Researcher: The target is a bacterial DUF5615 domain-containing protein.

Target sequence: MKLLFDENISYRVAKKLEPVTECLHVSRSGLKMPAKDAQIWNFAKKNNYIIVTFDEDFEDMSNLYGFPPKVILLRFGNSSTQELVEKLTFKLPEIKQFYDSEVYGLLEMF

Starting minibinder sequence: NILEKVREFLAEMKKGKISLEDLLKFQNDKRKEFREYIREEAKGENRERERKELLREFRELLRELVREYAKQ

Here is the predicted structure of the unmutated complex.
């Protein structure tokens, strides 16, 4: 299970989560930055990442194209870096169940 | 059409409780149907604009289901 954080999520979130789950921030992907949504989508698909994002554009792509890649859509309100890390860490068991699903390609987190 | 099916399900939710499992199954089934629908309905000259509008409407209806479920 590998998580890819898009550019709208702080690199520090990915860095703080590295000890507890395999993850990558898009800025470290090798894609030319700023990366377009389609490039991020195709990178995640090719490399078996789950996209973690606040961006409705990835929700729309998931509704249009399905999975892979899977998308985790964050619905958290005003969250600090530390709050996001804590929430994602707490929800890792749910994320692992989602990763294993052959039926669901989009997970909304509130 | 697919949007009306989602609206009908929303109306039924307002009349009684559904399980989270039923909601998730319905959403997933409708996402599959939506992908077929959007390929067929967006064939005209204004195809990209119509597709974007349909995607937005579909997304908002699915979010409304989640909001209605949360009221239970």
């Amino acid at each position: 299970m590998k998580l890819l954080f898009d550019e709208n999520i702080s690199y520090r979130v990915a860095k703080k989560l590295e000890p507890v789950t395999e993850c990558l921030h898009v800025s470290r992907s090798g894609l030319k930055m700023p990366a377009k949504d389609a490039q991020i989508w195709n990178f995640a698909k090719k490399n078996n990442y789950i996209i973690v994002t606040f961006d409705e554009d990835f929700e729309d792509m998931s509704n249009l194209y399905g999975f892979p890649p899977k998308v985790i859509l964050l619905r958290f309100g005003n969250s600090s870096t530390q709050e996001l890390v804590e929430k994602l860490t707490f929800k890792l068991p749910e994320i692992k169940q989602f990763y294993d699903s052959e039926v669901y390609g989009l997970l909304e987190m509130f | 059409n697919i949007l009306e099916k989602v609206r009908e399900f929303l109306a039924e939710m307002k009349k009684g409780k559904i399980s989270l499992e039923d909601l998730l199954k319905f959403q997933n089934d409708k996402r599959k149907e939506f992908r077929e629908y959007i390929r067929e309905e967006a064939k005209g000259e204004n195809r990209e604009r119509e597709r974007k509008e349909l995607l937005r409407e579909f997304r908002e209806l699915l979010r409304e289901l989640v909001r209605e479920y949360a009221k239970q």

Modeller: All structures and binding outcomes here are computed predictions, not measurements.

Researcher: What happens with N to A at position 28 and F to A at position 34, both in the binder's second helix?

Modeller: Predicted binding is reduced. In the starting design, our reference, N28 hydrogen-bonds to the backbone of target V103 and rests against V103 and Y104, while F34 only grazes target N63. The mutant cannot be placed reliably. Losing that hydrogen bond may matter, but the mutations' effects cannot be separated.

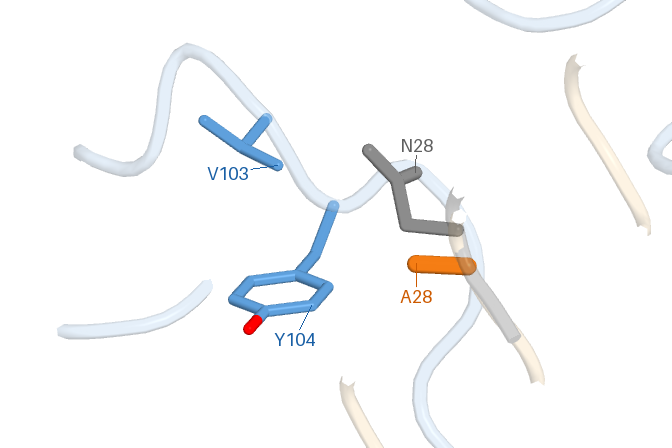
N to A at position 28 near target V103 and Y104, with the old side chain gray, the new one orange and target residues blue. Here and below, any dashes link polar atoms that lie close in one sampled model; the discussion ignores those that don't recur across predictions.

Researcher: And F to L at position 58, in the third helix?

Modeller: This mutant is predicted to bind more weakly. F58 lies against target N63, and with leucine no dependable binding arrangement emerges. The broad aromatic ring probably covers that amide better.

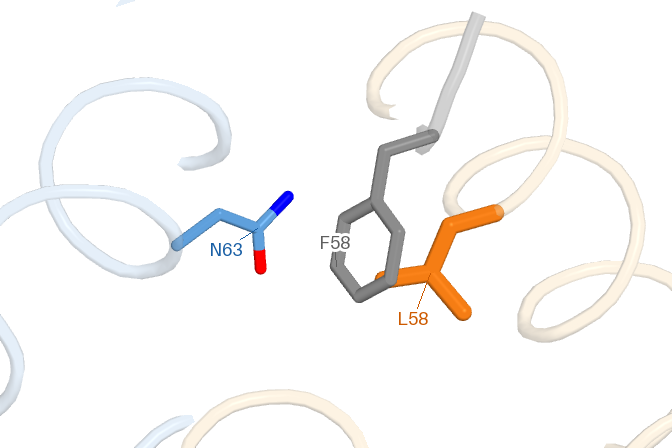
F to L at position 58, with target N63.

Researcher: What about R to Q at position 59?

Modeller: The modelled interaction gets weaker. R59 forms salt bridges with target E56 and D60 and also touches E59. Neutral glutamine cannot offer this acidic patch a complementary charge, which may explain why the mutant's placement is uncertain.

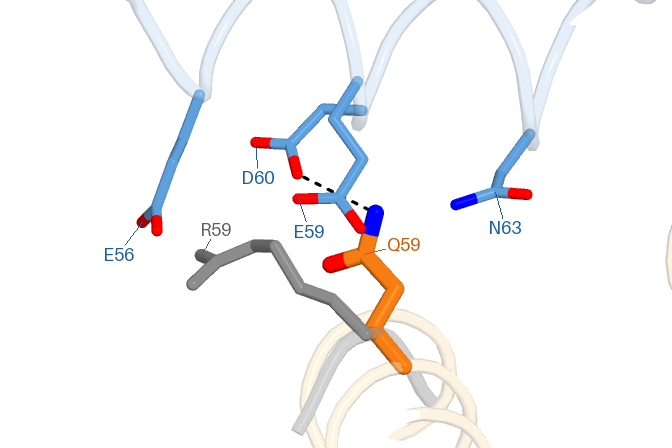
R to Q at position 59, with target E56, E59, D60 and N63.

Researcher: How does L to H at position 55 fare?

Modeller: It is predicted to diminish binding. L55, on the third helix, meets target L64, whereas the mutant has no convincing docked position. A polar ring is presumably a poorer partner for that hydrophobic side chain.

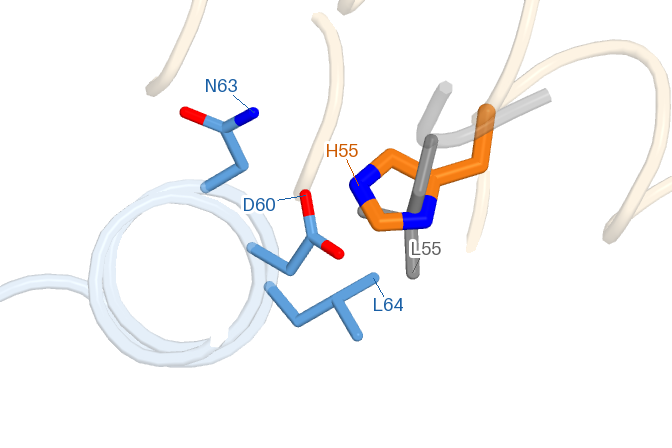
L to H at position 55, with target D60, N63 and L64.

Researcher: And R to L at position 51, one helical turn earlier?

Modeller: Predicted binding is reduced, and the binder's placement becomes unreliable. R51 only brushes target L64, so its contacts don't explain the loss.

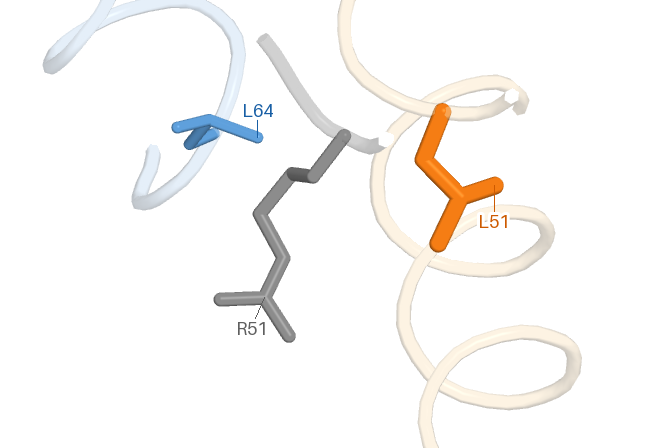
R to L at position 51, with target L64.

Researcher: What does F to Y at position 34 do?

Modeller: Predicted binding is essentially unchanged. Phenylalanine skims target N63, and tyrosine has no lasting contact. Elsewhere, binder L55 gains contact with target D60, while binder I38 loses target L64. The starting design remains the reference.

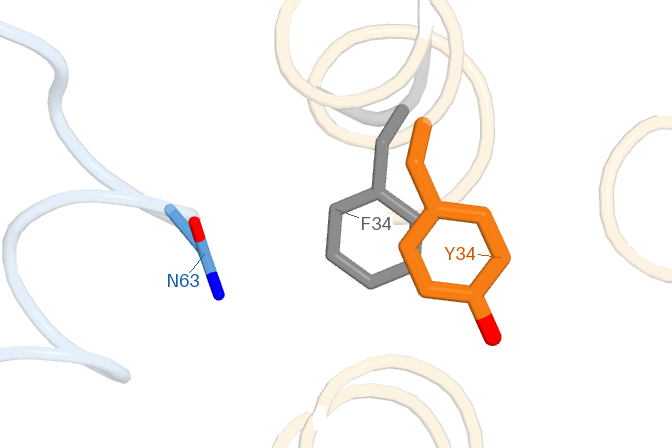
F to Y at position 34, with target N63.

Researcher: What about L to K at position 20, in the second helix?

Modeller: Predicted binding is greatly improved, and this mutant becomes the reference. Neither side chain consistently touches the target. Binder L55 gains contact with target D60, and binder N28 stops leaning on target V103 but keeps its hydrogen bond. These shifts don't explain so large a gain.

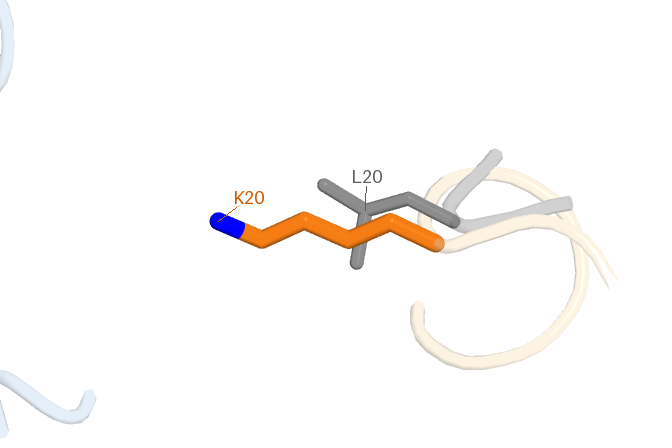
L to K at position 20, with no target residue close enough to draw.

Researcher: With K20 in place, how does R to K at position 59 compare?

Modeller: It is predicted to bind more weakly. Lysine keeps the salt bridges to target E56 and D60 but lacks arginine's close packing against E56. Binder R63 also loses its packing there, although binder R31 gains a salt bridge to target E108. Charge alone seems insufficient, and arginine's longer reach may fit this patch better.

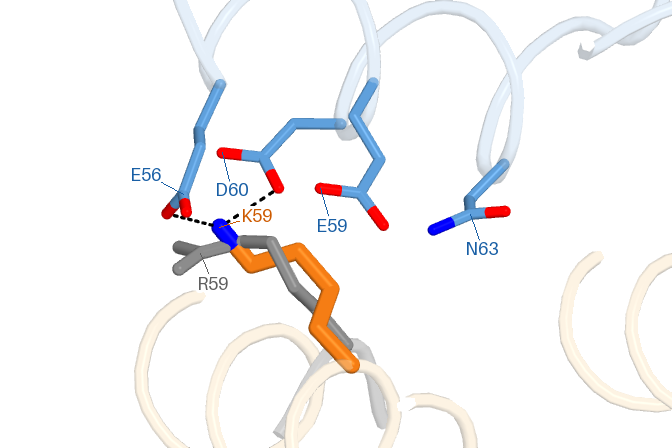
R to K at position 59, with target E56, E59, D60 and N63.

Researcher: And R to W at position 31, in the second helix?

Modeller: The modelled interaction gets much weaker. R31 lies against target N63 and hydrogen-bonds to it, while the tryptophan mutant yields no trustworthy complex. A bulky, rigid ring probably cannot reproduce that polar contact.

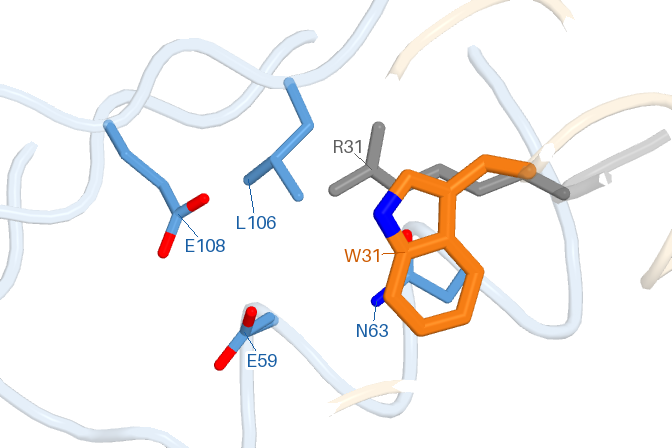
R to W at position 31, with target E59, N63, L106 and E108.

Researcher: What comes of I to V at position 2, in the first helix?

Modeller: The mutant is predicted to bind more tightly, so V2 joins K20 in the reference. Neither isoleucine nor the smaller valine engages the target steadily, and binder R35 loses contact with target Y65. The contacts leave the gain unexplained.

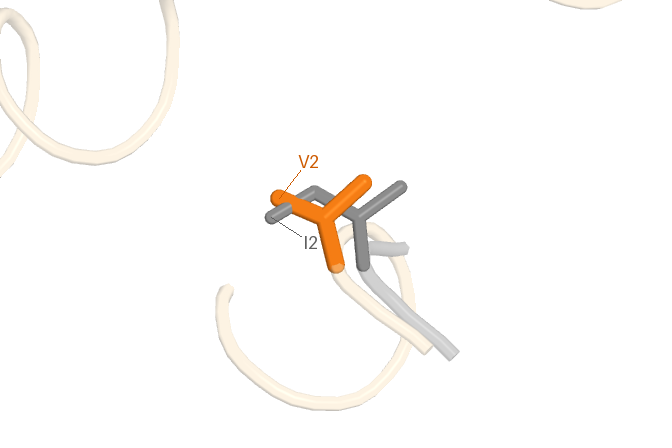
I to V at position 2, with no target residue within drawing range.

Researcher: How about N to R at position 28?

Modeller: Predicted binding is sharply reduced. Arginine touches target V103 and Y104 but lacks asparagine's hydrogen bond to the V103 backbone. Such bonds need precise geometry, which the short amide seems to supply.

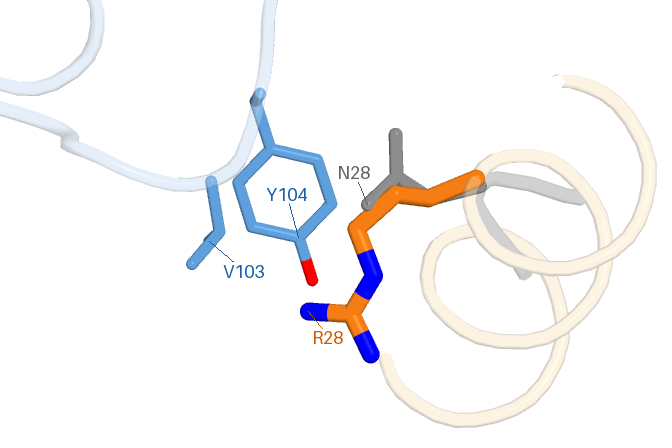
N to R at position 28, with target V103 and Y104.

Researcher: And E to I at position 50, in the third helix?

Modeller: That is predicted to boost binding, and I50 is carried into the reference. A hydrophobic side chain replaces an acidic one, but neither holds a target contact, so the interface offers no direct explanation.

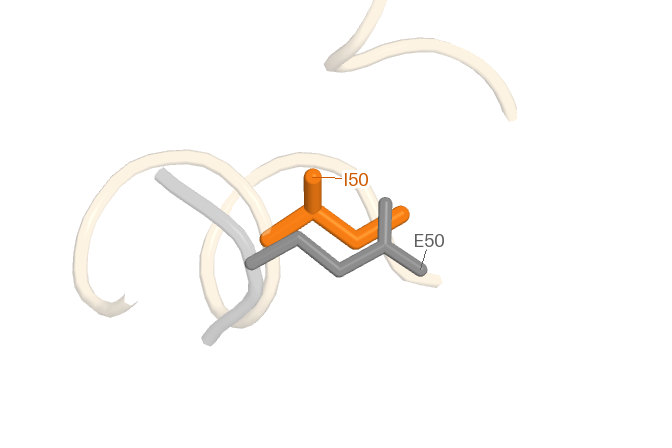
E to I at position 50, with no target residue near enough to show.

Researcher: What about R to E at position 67 together with A to L at position 70?

Modeller: The modelled interaction gets stronger, and both mutations enter the reference. Near the end of the third helix, L70 reaches target F110, which alanine does not. Position 67 has no persistent contact either way. Leucine against an aromatic ring is a plausible benefit, but neither mutation is tested alone.

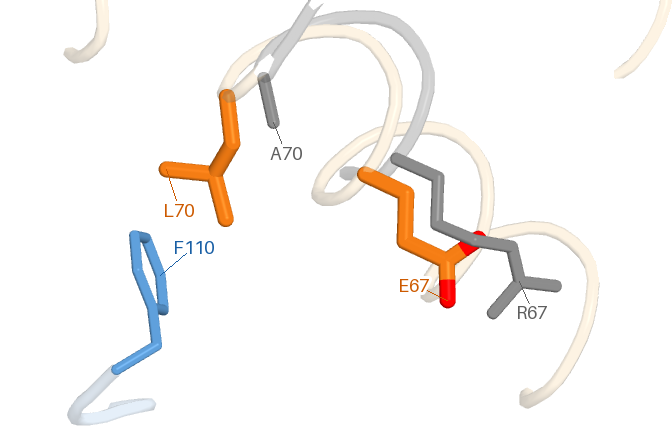
A to L at position 70 and R to E at position 67, with target F110.

Researcher: What does N to M at position 28 give?

Modeller: Predicted binding is reduced. Methionine sits against target V103 and Y104 without the backbone hydrogen bond, and binder R35 trades target G66 for Y65. As with arginine, added packing apparently fails to replace that bond.

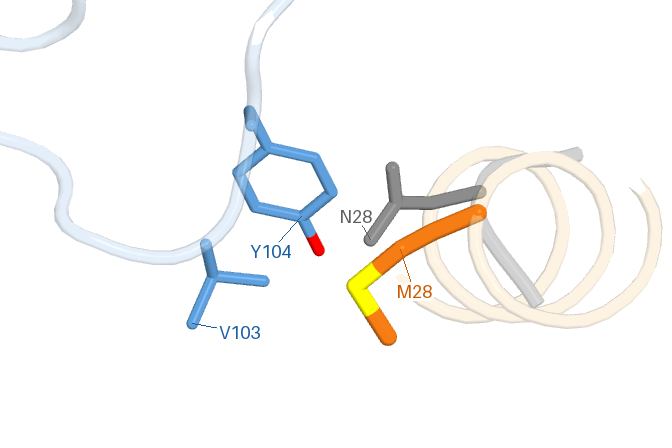
N to M at position 28, with target V103 and Y104.

Researcher: And L to M at position 55 combined with R to Q at position 59?

Modeller: Predicted binding stays about the same, so the reference stands. M55 keeps leucine's contacts with target D60 and L64. Q59 gives up the salt bridges and instead hydrogen-bonds to target E59 and N63, with the binder sitting differently. Glutamine's earlier cost is not evident here, but methionine, the altered placement or the mutations already carried forward could each be responsible.

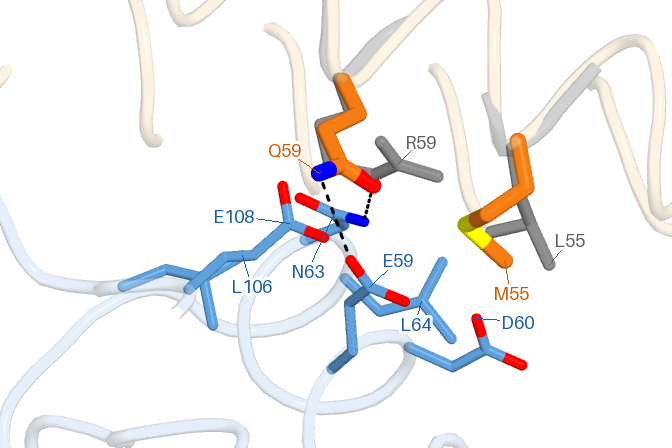
R to Q at position 59 and L to M at position 55, with the old binder overlaid on the new pose beside target E59, D60, N63, L64, L106 and E108.

Researcher: How does R to L at position 31 fare?

Modeller: It is predicted to bind far more weakly. Leucine still touches target N63, but its side chain cannot hydrogen-bond. Binder N28 also loses its bond to target V103, and binder R35 its contact with target G66. A new salt bridge from binder E67 to target R75 apparently cannot compensate. Together with the tryptophan mutant, this suggests that R31's hydrogen bond helps seat the second helix.

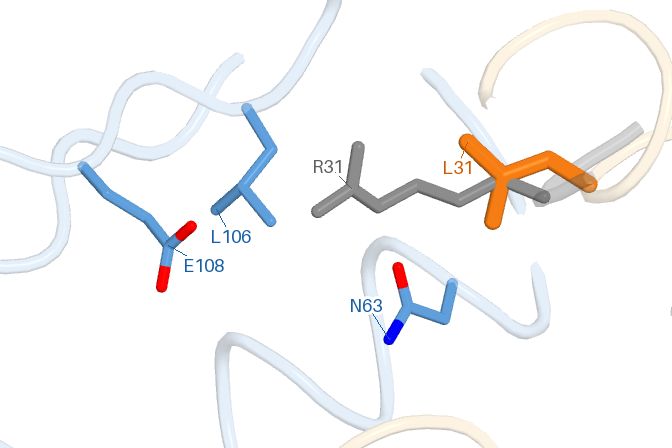
R to L at position 31, with target N63, L106 and E108.

Researcher: What about L to A at position 24 with N to I at position 28?

Modeller: Predicted binding is greatly reduced. In the reference, both residues touch target Y104, and N28 bonds to the target's V103 backbone. The mutant docks differently, with neither new residue in steady contact. The second helix seems to lose an anchor, though each mutation's share is unknown.

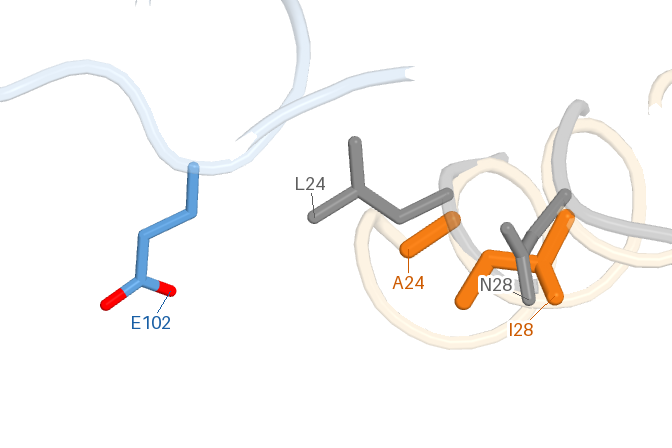
N to I at position 28 and L to A at position 24, with the old binder overlaid on the new pose beside target E102.

Researcher: Which design ranks best overall?

Modeller: The one carrying I to V at position 2, L to K at position 20, E to I at position 50, R to E at position 67 and A to L at position 70. It is predicted to bind far more tightly than the start, with a confidently modelled interface.

Its sequence: NVLEKVREFLAEMKKGKISKEDLLKFQNDKRKEFREYIREEAKGENRERIRKELLREFRELLRELVEEYLKQ

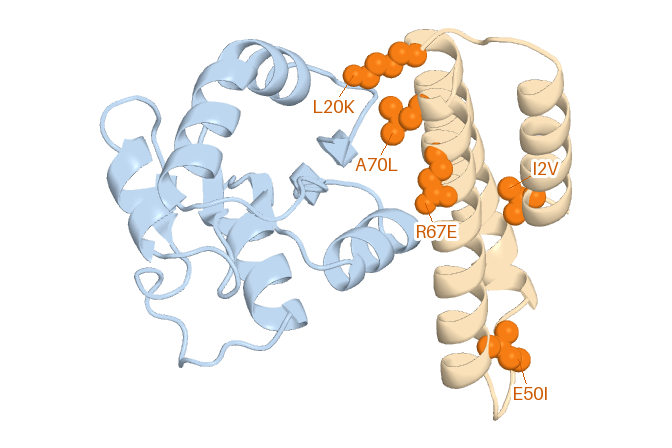
The whole final complex, with the target pale blue, the binder pale orange and side chains that differ from the start as orange spheres.

Researcher: So what does this target want from a binder?

Modeller: The predictions favor precise polar contacts flanked by hydrophobic ones. On the binder's second helix, that means asparagine at 28 for the target's V103 backbone and arginine at 31 for target N63. Binder L24 covers target Y104, while binder R35, never varied, hydrogen-bonds to the backbone of target S62 and N63.

On the third helix, they favor a hydrophobic residue at 55 against target L64, phenylalanine at 58 against target N63, and arginine at 59 facing target E56 and D60. Binder R63, also never varied, adds salt bridges to target E56, E59 and E108, and binder V66 and L70 cover target F110.

They disfavor trading the hydrogen bonds at 28 and 31 for bulk, as well as leucine at 51 or 58, histidine at 55 and lysine at 59. Glutamine at 59 is tolerated only in a later design with M55 and a different placement. Away from the interface, they favor V2, K20 and I50, for reasons the contacts do not reveal.